# Reading a Binder Interface Against a YCII-Related Domain

Where a small protein docks on this target, the most distinctive residue is a tryptophan. It lies on a strand, two positions after an arginine, so a large aromatic ring and a positive charge sit close together on a surface otherwise rich in nonpolar side chains. A binder here has to satisfy all three.

The target is a YCII-related domain-containing protein, and the sequence shown may be one domain of it. The binder is a minibinder of 69 residues. Structures and outcomes alike are computed: each result is a predicted change in binding, and nothing has been measured.

Target sequence: MPGRIAPLPYRRLPGPSGEPPPRRTHTVILAMDGTDEGAPARRQAARPAHLERMRPAATEGVLTLGCAVLDVPGGQMIGSVVVTAHETDAAARAFWEQDPYVREGVWRDLRIWGTRIAPLPYRPLPGSSG

Starting binder sequence: MKEKFGDLEVETEVKGDLRTVKIRDEKGNTATLVIDRNPENPIDATITLKDESAIEKLIDVLMFRYKIF

A model of the two together, with the target as the first chain:
């Protein structure tokens, strides 16, 4: 059955001194599309509903990053990298299992893990002044 | 303008209201942000991955959320 998020190994990164990693604040998903000929059309068909769902999630701060994965720079969309402010796999799964890309089988291989994003202020672009 | 963040090369370009940030490592993993300062939806972000292990480093730089002037 396409579209179901499968369990992924939880990854923890050691701290600089070998200490346990900080507590998880966010969840990253790498979601790759199917490799069959129908995959681009499935993404195209589901994309308007997906974006309608993502826009309010981004406004609310739940979705903190949404990127298309391309086969080459400037190329075709073949997957997604998404980051949400979910501290557990269970919360992230509940959020993403409602998504049209999951329900309509756009995403066929999902990898999930936790990360910590510090609440630091934005940095300016390097060397940008204007 | 080019600079380094660890093993990542970051190149920024400013053309009027458009800001482009291109990030790459030596293995060919890339990320690109295109930001327009004026409009309601200024960010277009894409990634290419040669090696899945690069994803966290690319996310760190993207999530650092470069402030666009």
């Amino acid at each position: 059955m396409p579209g179901r998020i499968a369990p992924l190994p939880y990854r923890r990164l050691p701290g600089p001194s070998g200490e346990p990693p900080p507590r998880r604040t966010h969840t990253v998903i790498l979601a790759m599309d199917g490799t069959d000929e129908g995959a681009p059309a499935r993404r195209q068909a589901a994309r308007p509903a997906h974006l309608e769902r993502m826009r309010p999630a981004a406004t609310e701060g739940v979705l903190t990053l949404g990127c298309a994965v391309l086969d080459v720079p400037g190329g075709q969309m073949i997957g997604s990298v998404v980051v949400t402010a979910h501290e557990t796999d269970a919360a992230a799964r509940a959020f993403w299992e409602q998504d049209p890309y999951v329900r309509e089988g756009v995403w066929r291989d999902l990898r999930i893990w936790g990360t910590r994003i510090a609440p630091l202020p934005y940095r300016p672009l390097p060397g940008s002044s204007g | 303008m080019k600079e380094k963040f660890g093993d990542l090369e970051v190149e920024t370009e400013v053309k009027g209201d458009l800001r482009t940030v291109k990030i790459r490592d030596e293995k060919g993993n890339t990320a690109t942000l295109v930001i327009d300062r004026n409009p309601e939806n200024p960010i277009d972000a894409t990634i290419t991955l040669k090696d899945e292990s690069a994803i966290e480093k690319l996310i760190d730089v993207l999530m650092f959320r470069y402030k666009i002037f």

The tryptophan is the target's W113, and the arginine is R111. In the starting model, the binder's helix 1 covers them: I55 packs against W113, E56 packs on it and hydrogen-bonds to it, and E52 forms a salt bridge with R111. Beside the helix, the binder's strand 5 (A45 to T48) runs along the target's C67 to L70, joined to it by backbone hydrogen bonds. The binder's C-terminal end reaches the target loop around Y122 and R123.

Each question below compares a variant with the baseline, meaning the best design so far.

## The helix over the tryptophan strand

For the F5L/M63I variant, which way does predicted binding to the target move? F5 is on strand 1 of the binder, and M63 is on helix 1.

Downward: binding is predicted to deteriorate, so the baseline stays as it was. In the baseline, F5 packs on the target's R123, while M63 reaches T64, L65, V83 and I117. The variant has no confidently modelled pose, so its new contacts can't be read. Isoleucine is shorter and stiffer than methionine, which may cost some of that reach, but F5L changed too and the two effects can't be separated.

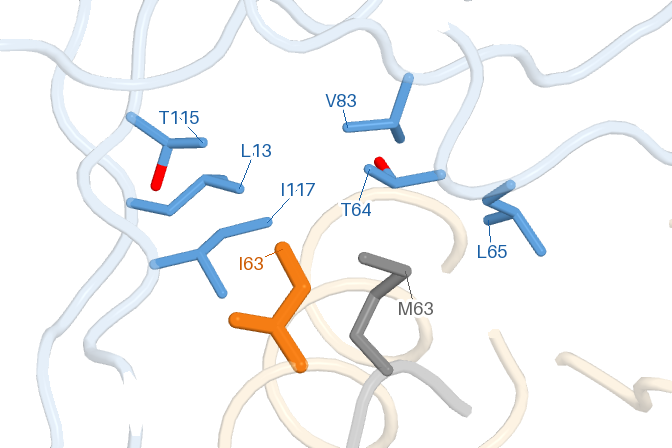
Close-up of M63I with target residues L13, T64, L65, V83, T115 and I117; the old side chain is gray, the new one orange and the target blue. In every panel, a dashed line is a polar contact in that particular model; the text goes by what most predictions agree on, which may be fewer bonds.

What verdict would you give E56Q, a single edit on the helix beside W113?

Favourable: binding is predicted to go up, and Q56 joins the baseline. E56 packs on the target's W113 and hydrogen-bonds to it; Q56 hydrogen-bonds to T115 instead. Elsewhere, K67 loses its backbone hydrogen bond with R123. Glutamine is about the size of glutamate but carries no charge, so a plausible inference is that this spot suits a neutral polar group better than an acid. Because the edit stands alone, the predicted gain belongs to it.

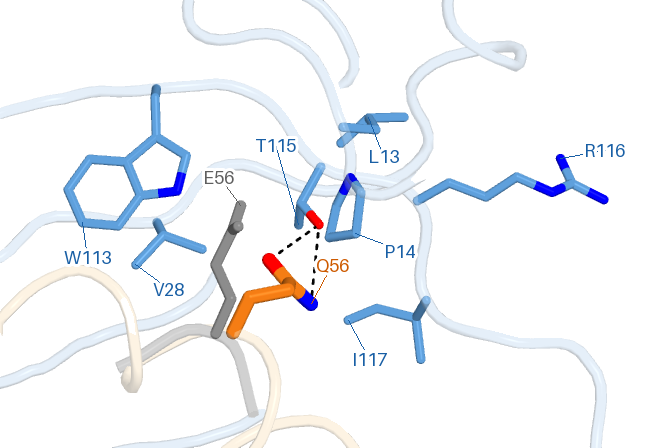
Close-up of E56Q with target residues L13, P14, V28, W113, T115, R116 and I117.

## The strand that pairs with the target

With respect to the target, is the N41E/I47M/K67Q variant predicted to bind more tightly than the baseline? N41 and K67 are in loops, and I47 is in the middle of strand 5.

No; binding is predicted to be far weaker, and none of the three edits is kept. In the baseline, I47 packs on the target's C67 and V81 and shares backbone hydrogen bonds with A68 and L70. K67 packs on Y122, and N41 has no lasting contact. The variant's pose isn't modelled with confidence, so the contacts don't show which edit does the harm.

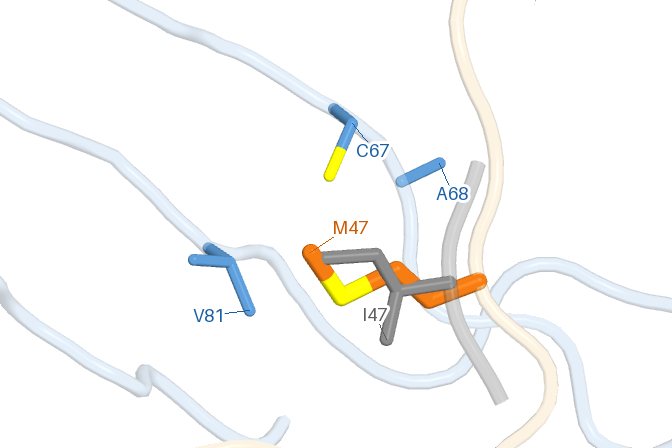
Close-up of I47M with target residues C67, A68 and V81.

Is the V21P/A45R/I47V variant worth synthesizing, judging by its predicted binding? V21 is on strand 3, and the other two are on strand 5.

No, it probably binds much worse, and the baseline is unchanged. V21 only grazes the target's L125, but A45 packs on C67 and shares a backbone hydrogen bond with A68, next to the contacts of I47. Again there is no trustworthy pose to compare. One likely contributor is A45R, which puts a long, charged side chain where a small nonpolar one had packed, though the other edits may share the blame.

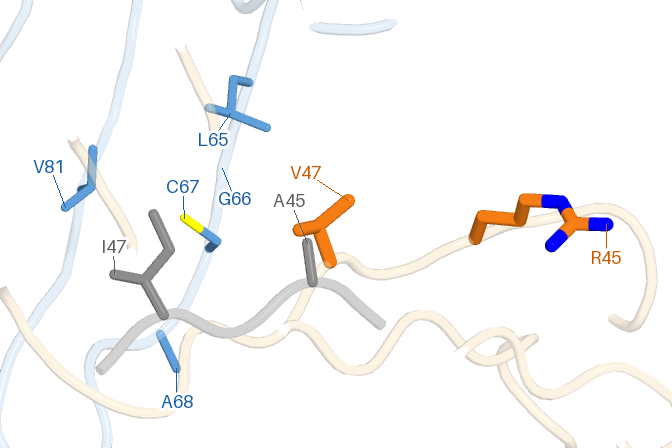
Close-up of A45R and I47V, with the variant laid onto the earlier design's pose, and target residues L65, G66, C67, A68 and V81.

Verdict on P39S/A45V/Y66M, which touches a loop, strand 5 and the end of helix 1?

Beneficial, by prediction, and all three edits are carried forward. V45 keeps A45's packing on C67 and its backbone hydrogen bond with A68, and adds packing on L65. Y66 packs on the target's L125 and P126, whereas M66 makes only slight contact with L65 and L125. Position 39 has no steady contact either way. The pose also shifts: I47 gains V69 and E52 packs on R111, but E3 loses a salt bridge with R123, R19 loses L125 and M63 loses L65. Valine's extra nonpolar surface is a reasonable part of the explanation, but the three edits came together and none can claim the gain.

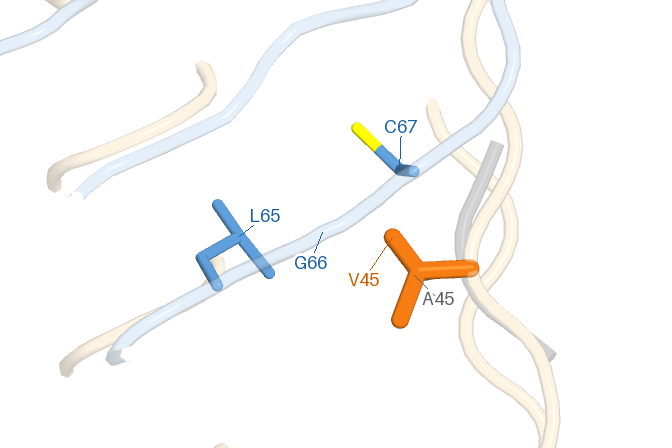
Close-up of A45V with target residues L65, G66 and C67.

## The loops flanking the strand

For the E40H/L49M variant, which way does predicted binding change? Both positions are in loops, one on each side of strand 5.

Downward: the prediction is for weaker binding, and the baseline holds. H40, like E40, has no steady contact with the target. L49 only brushes L30 and V69, while M49 packs on L30 and M32. That looks like a local gain, but the pose shifts, and I47 loses V69 while I55 loses L30. The inference is that a longer side chain at position 49 may disturb better-placed neighbours, although E40H can't be ruled out as the cause.

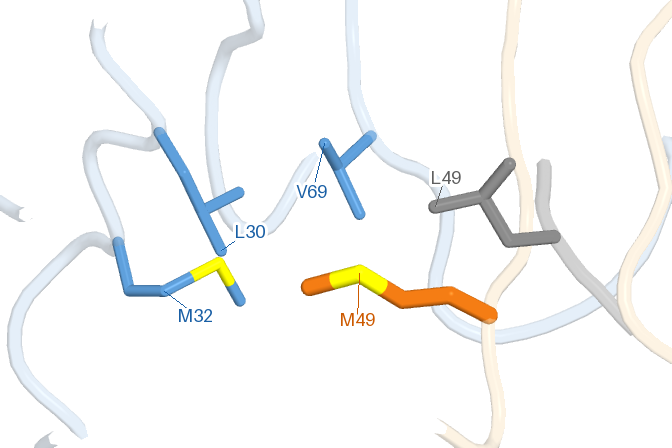
Close-up of L49M with target residues L30, M32 and V69.

What verdict would you give L33H/I35L/E40D, two edits on strand 4 and one in the loop after it?

Unfavourable: binding is predicted to go down, and the edits are dropped. None of the three original residues has a steady contact. H33 now grazes the target's L125, D40 grazes R123, and L35 still touches nothing lasting. Meanwhile, E52 loses its packing on R111. These small changes don't clearly explain the result.

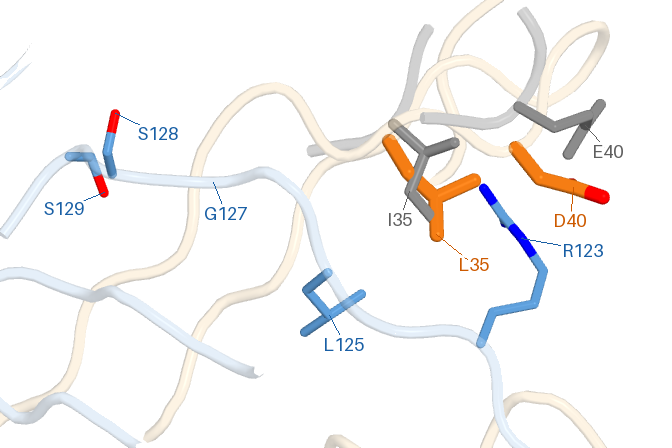
Close-up of E40D and I35L with target residues R123, L125, G127, S128 and S129.

## The middle of the strand and the far end

Is the I47M/K67Q variant predicted to bind the target more tightly than the baseline? These two edits appeared earlier alongside N41E; here N41 is left alone.

Yes, it is predicted to bind more tightly, and both edits join the baseline. M47 gives up I47's contact with V69 but keeps C67, V81 and the backbone hydrogen bonds with A68 and L70. Q67 packs on the target's Y122, where K67 had no steady contact, and L49 picks up V69. Methionine is long, flexible and nonpolar, which may suit the space beside C67 and V81. The earlier failure now casts suspicion on N41E, but the baseline has also changed since then, so the comparison isn't clean.

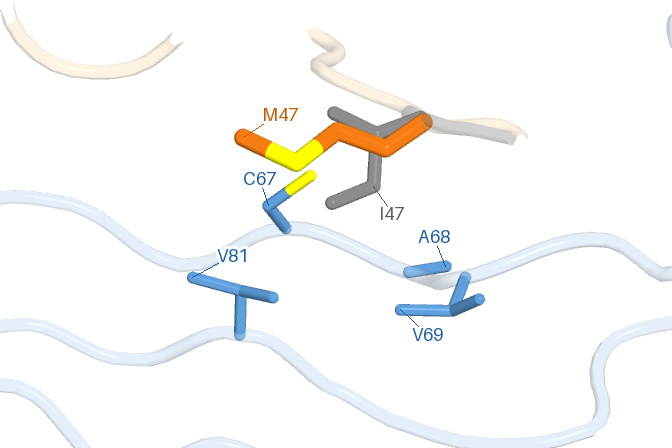
Close-up of I47M with target residues C67, A68, V69 and V81.

Is the M63V/Q67E variant worth synthesizing, judging by its predicted binding? One edit is on helix 1, and the other is in the loop after it.

Probably not; predicted binding looks unchanged, so the baseline stays. M63 packs on the target's T64, L65 and I117, and V63 keeps only T64. Q67 packs on Y122, while E67 has no steady contact. V45 also loses L65, and Q56 loses a hydrogen bond to W113. Against that, I59 gains L65 and V81, and F64 gains L120. These new nonpolar contacts may offset the losses.

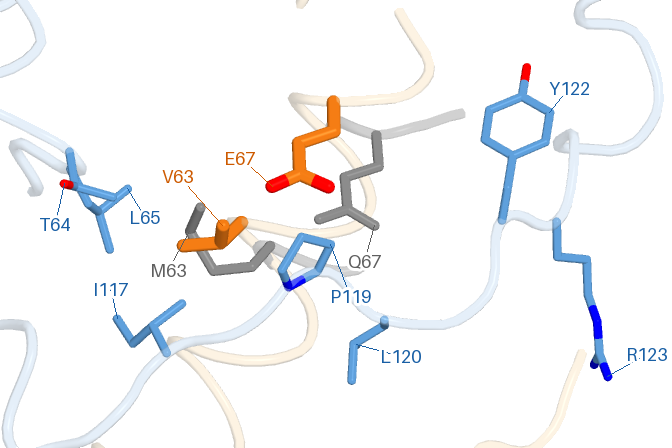
Close-up of M63V and Q67E with target residues T64, L65, I117, P119, L120, Y122 and R123.

Verdict on M47F/Q67H, which puts an aromatic ring at each of the two positions?

Detrimental, as predicted, and neither edit is kept. At first sight the contacts improve: F47 keeps everything M47 had and adds V69, while H67 keeps Y122 and adds L120. But the pose shifts, V45 loses its backbone hydrogen bond with A68, and F64 loses Y122. Phenylalanine is bulkier and more rigid than methionine, so it may disturb the strand pairing nearby, though Q67H remains a possible contributor.

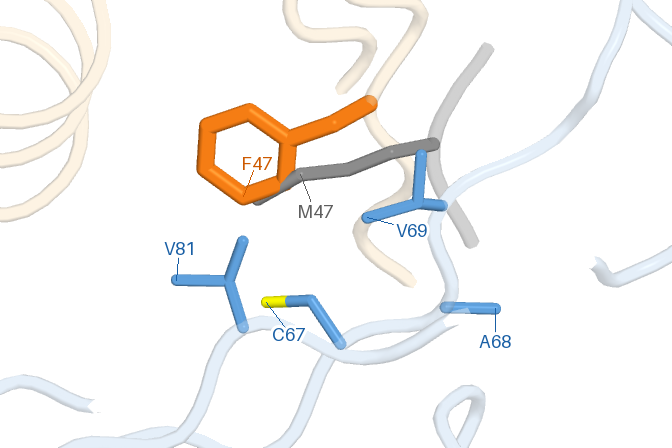
Close-up of M47F with target residues C67, A68, V69 and V81.

For the V45L/M47L variant, with two leucines on strand 5, which way does predicted binding move?

Downward: binding is predicted to deteriorate, and the baseline is retained. L47 keeps all of M47's contacts. L45 still packs on the target's L65 and C67 but loses the backbone hydrogen bond with A68. The pose shifts; L62 gains L65, and F64 loses Y122. Leucine is larger than valine, and that extra size at position 45 may be hard to fit without weakening the strand pairing.

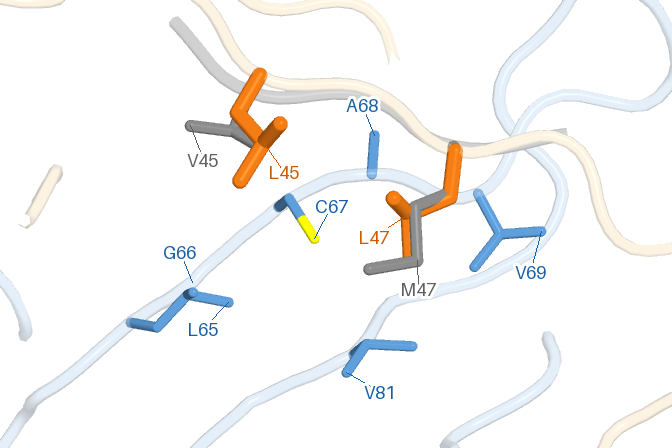
Close-up of M47L and V45L with target residues L65, G66, C67, A68, V69 and V81.

What verdict would you give K4R/T48V? K4 is on strand 1, away from the target, and T48 is at the end of strand 5.

Favourable: binding is predicted to go up, and both edits enter the baseline. Position 4 has no steady contact before or after. T48 packs on the target's L70, V72 and P73, and V48 packs on the same three. Valine replaces threonine's hydroxyl with a nonpolar group, which plausibly suits these nonpolar neighbours better. The pose shifts too: the backbone of E40 now hydrogen-bonds to R123, P42 packs on R123 and I59 gains L65, while V45 loses L65 and F64 loses Y122. K4R can't be excluded from the credit.

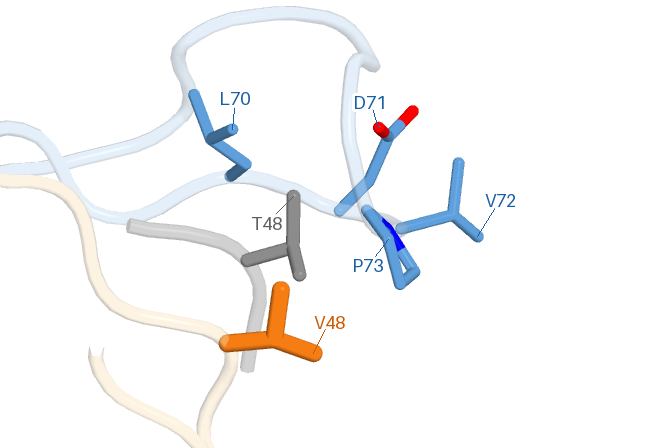
Close-up of T48V with target residues L70, D71, V72 and P73.

## Back to the tryptophan

With respect to the target, is the I55V variant predicted to bind more tightly than the baseline?

No, binding is predicted to be essentially unchanged, and I55 stays. Both side chains pack on the target's L30, V81 and W113, and I59 gains V81 in the variant. Valine is only slightly smaller than isoleucine and equally nonpolar, which fits the flat result.

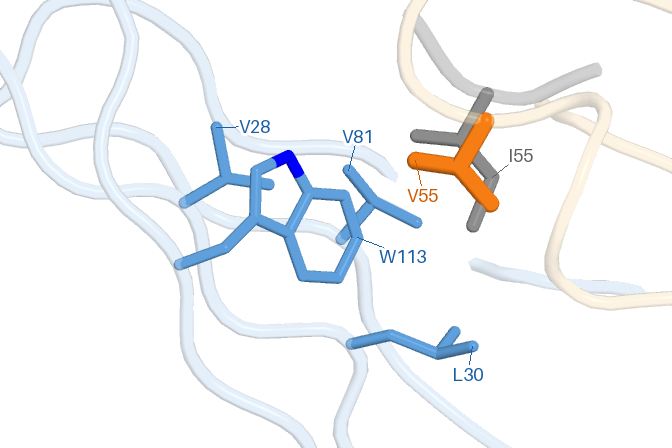
Close-up of I55V with target residues V28, L30, V81 and W113.

Is the I55Y/Q56E variant worth synthesizing, judging by its predicted binding? It places a large aromatic ring at position 55 and restores the starting acid at 56.

No, it probably binds much worse, and the baseline is untouched. Y55 keeps L30 and W113 but loses V81. Q56 packs on the target's P16 and hydrogen-bonds to T115, while E56 has no steady contact. V45 and M63 both gain L65, but E40 and P42 lose their contacts with R123, and I59 loses V28. Restoring the negative charge at 56 probably hurts, in keeping with the earlier single edit there, but the share due to I55Y is unknown.

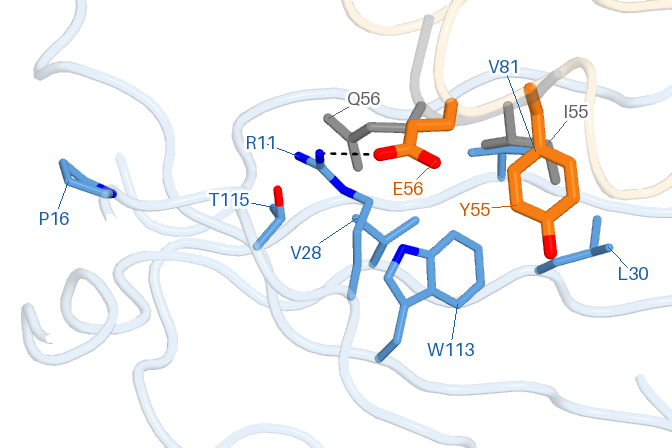
Close-up of I55Y and Q56E with target residues R11, P16, V28, L30, V81, W113 and T115.

## The arginine loop and the N-terminus

Verdict on E40G/P42T, in the binder loop that meets the target's R123?

Neutral, by prediction, so the baseline keeps E40 and P42. G40 retains the hydrogen bond to R123, as it can, because that bond comes from the backbone and not the side chain. P42 packs on R123 and L125; T42 keeps L125, gives up R123, and gains P126 and a backbone hydrogen bond with P124. I35 also gains R123, while V45 and M63 gain L65. These gains bring no predicted benefit, and the contacts don't say why.

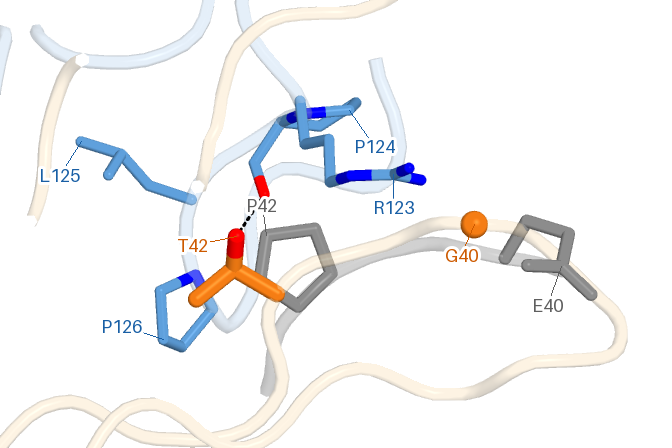
Close-up of P42T and E40G with target residues R123, P124, L125 and P126.

For the M1P variant, at the very start of the binder, is there any change in predicted binding?

No directional change is predicted, and M1 stays. Neither residue has a steady contact with the target, which fits a flat result. The one difference is that E52 gains packing on L30.

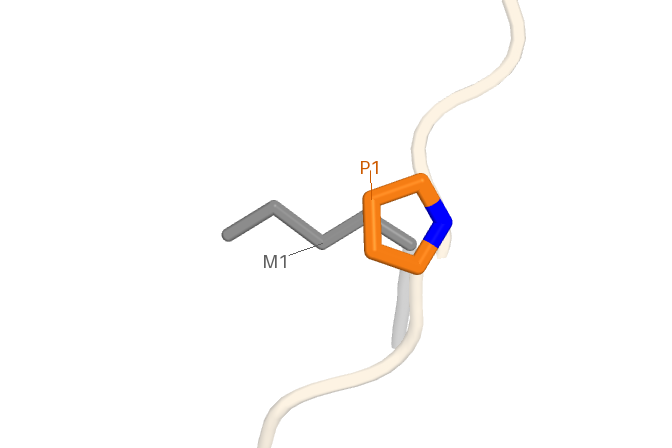
Close-up of M1P, with no target residue close enough to be drawn.

## The whole interface

The overall best is the baseline that emerged from K4R/T48V. It carries K4R, P39S, A45V, I47M, T48V, E56Q, Y66M and K67Q, and is predicted to bind far better than the starting design, with a confidently modelled interface.

Final binder sequence: MKERFGDLEVETEVKGDLRTVKIRDEKGNTATLVIDRNSENPIDVTMVLKDESAIQKLIDVLMFRMQIF

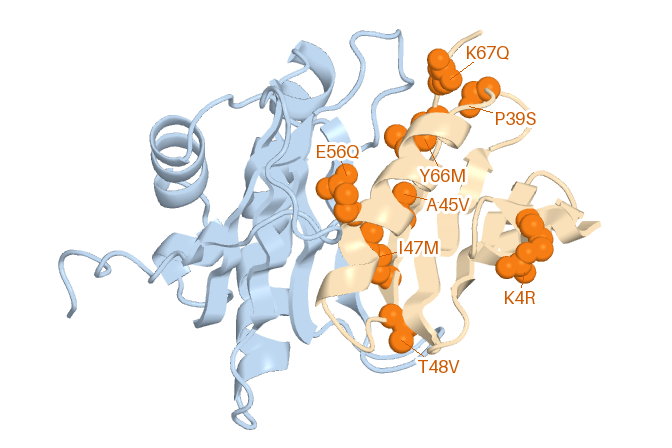
The whole final complex, with the target pale blue, the binder pale orange, and the side chains that differ from the start shown as orange spheres.

## What this target wants from a binder

The predictions favor a nonpolar strand 5 that stays paired with the target's C67 to L70. Position 45 seems to want a compact nonpolar side chain: valine is in the best design, while arginine and leucine both appeared in losing variants. At 47, methionine looks best, with phenylalanine and leucine each part of a weaker combination. At 48, valine appears to suit L70, V72 and P73 better than threonine. None of these was tested alone.

On the helix, position 56 gives the clearest lesson: neutral glutamine is favored over glutamate. Position 55 accepts isoleucine or valine against W113, while tyrosine came with a large predicted loss. E52 keeps its salt bridge with R111 in the final model and was never varied, so leaving it alone is the cautious choice. At 63, methionine is a sound default, though valine was tolerated alongside Q67E.

Near R123, the backbone contact at 40 can survive a change of side chain, and position 42 shows some tolerance. Position 67 also seems forgiving, though histidine there came with a loss.

What to avoid, on these predictions, is charge or excess bulk along the pairing strand, and an acid at 56. N41E and V21P also deserve caution, since each appeared in a variant with a large predicted loss. More contacts alone are a poor guide: F47 and M49 both gained some in variants predicted to bind worse.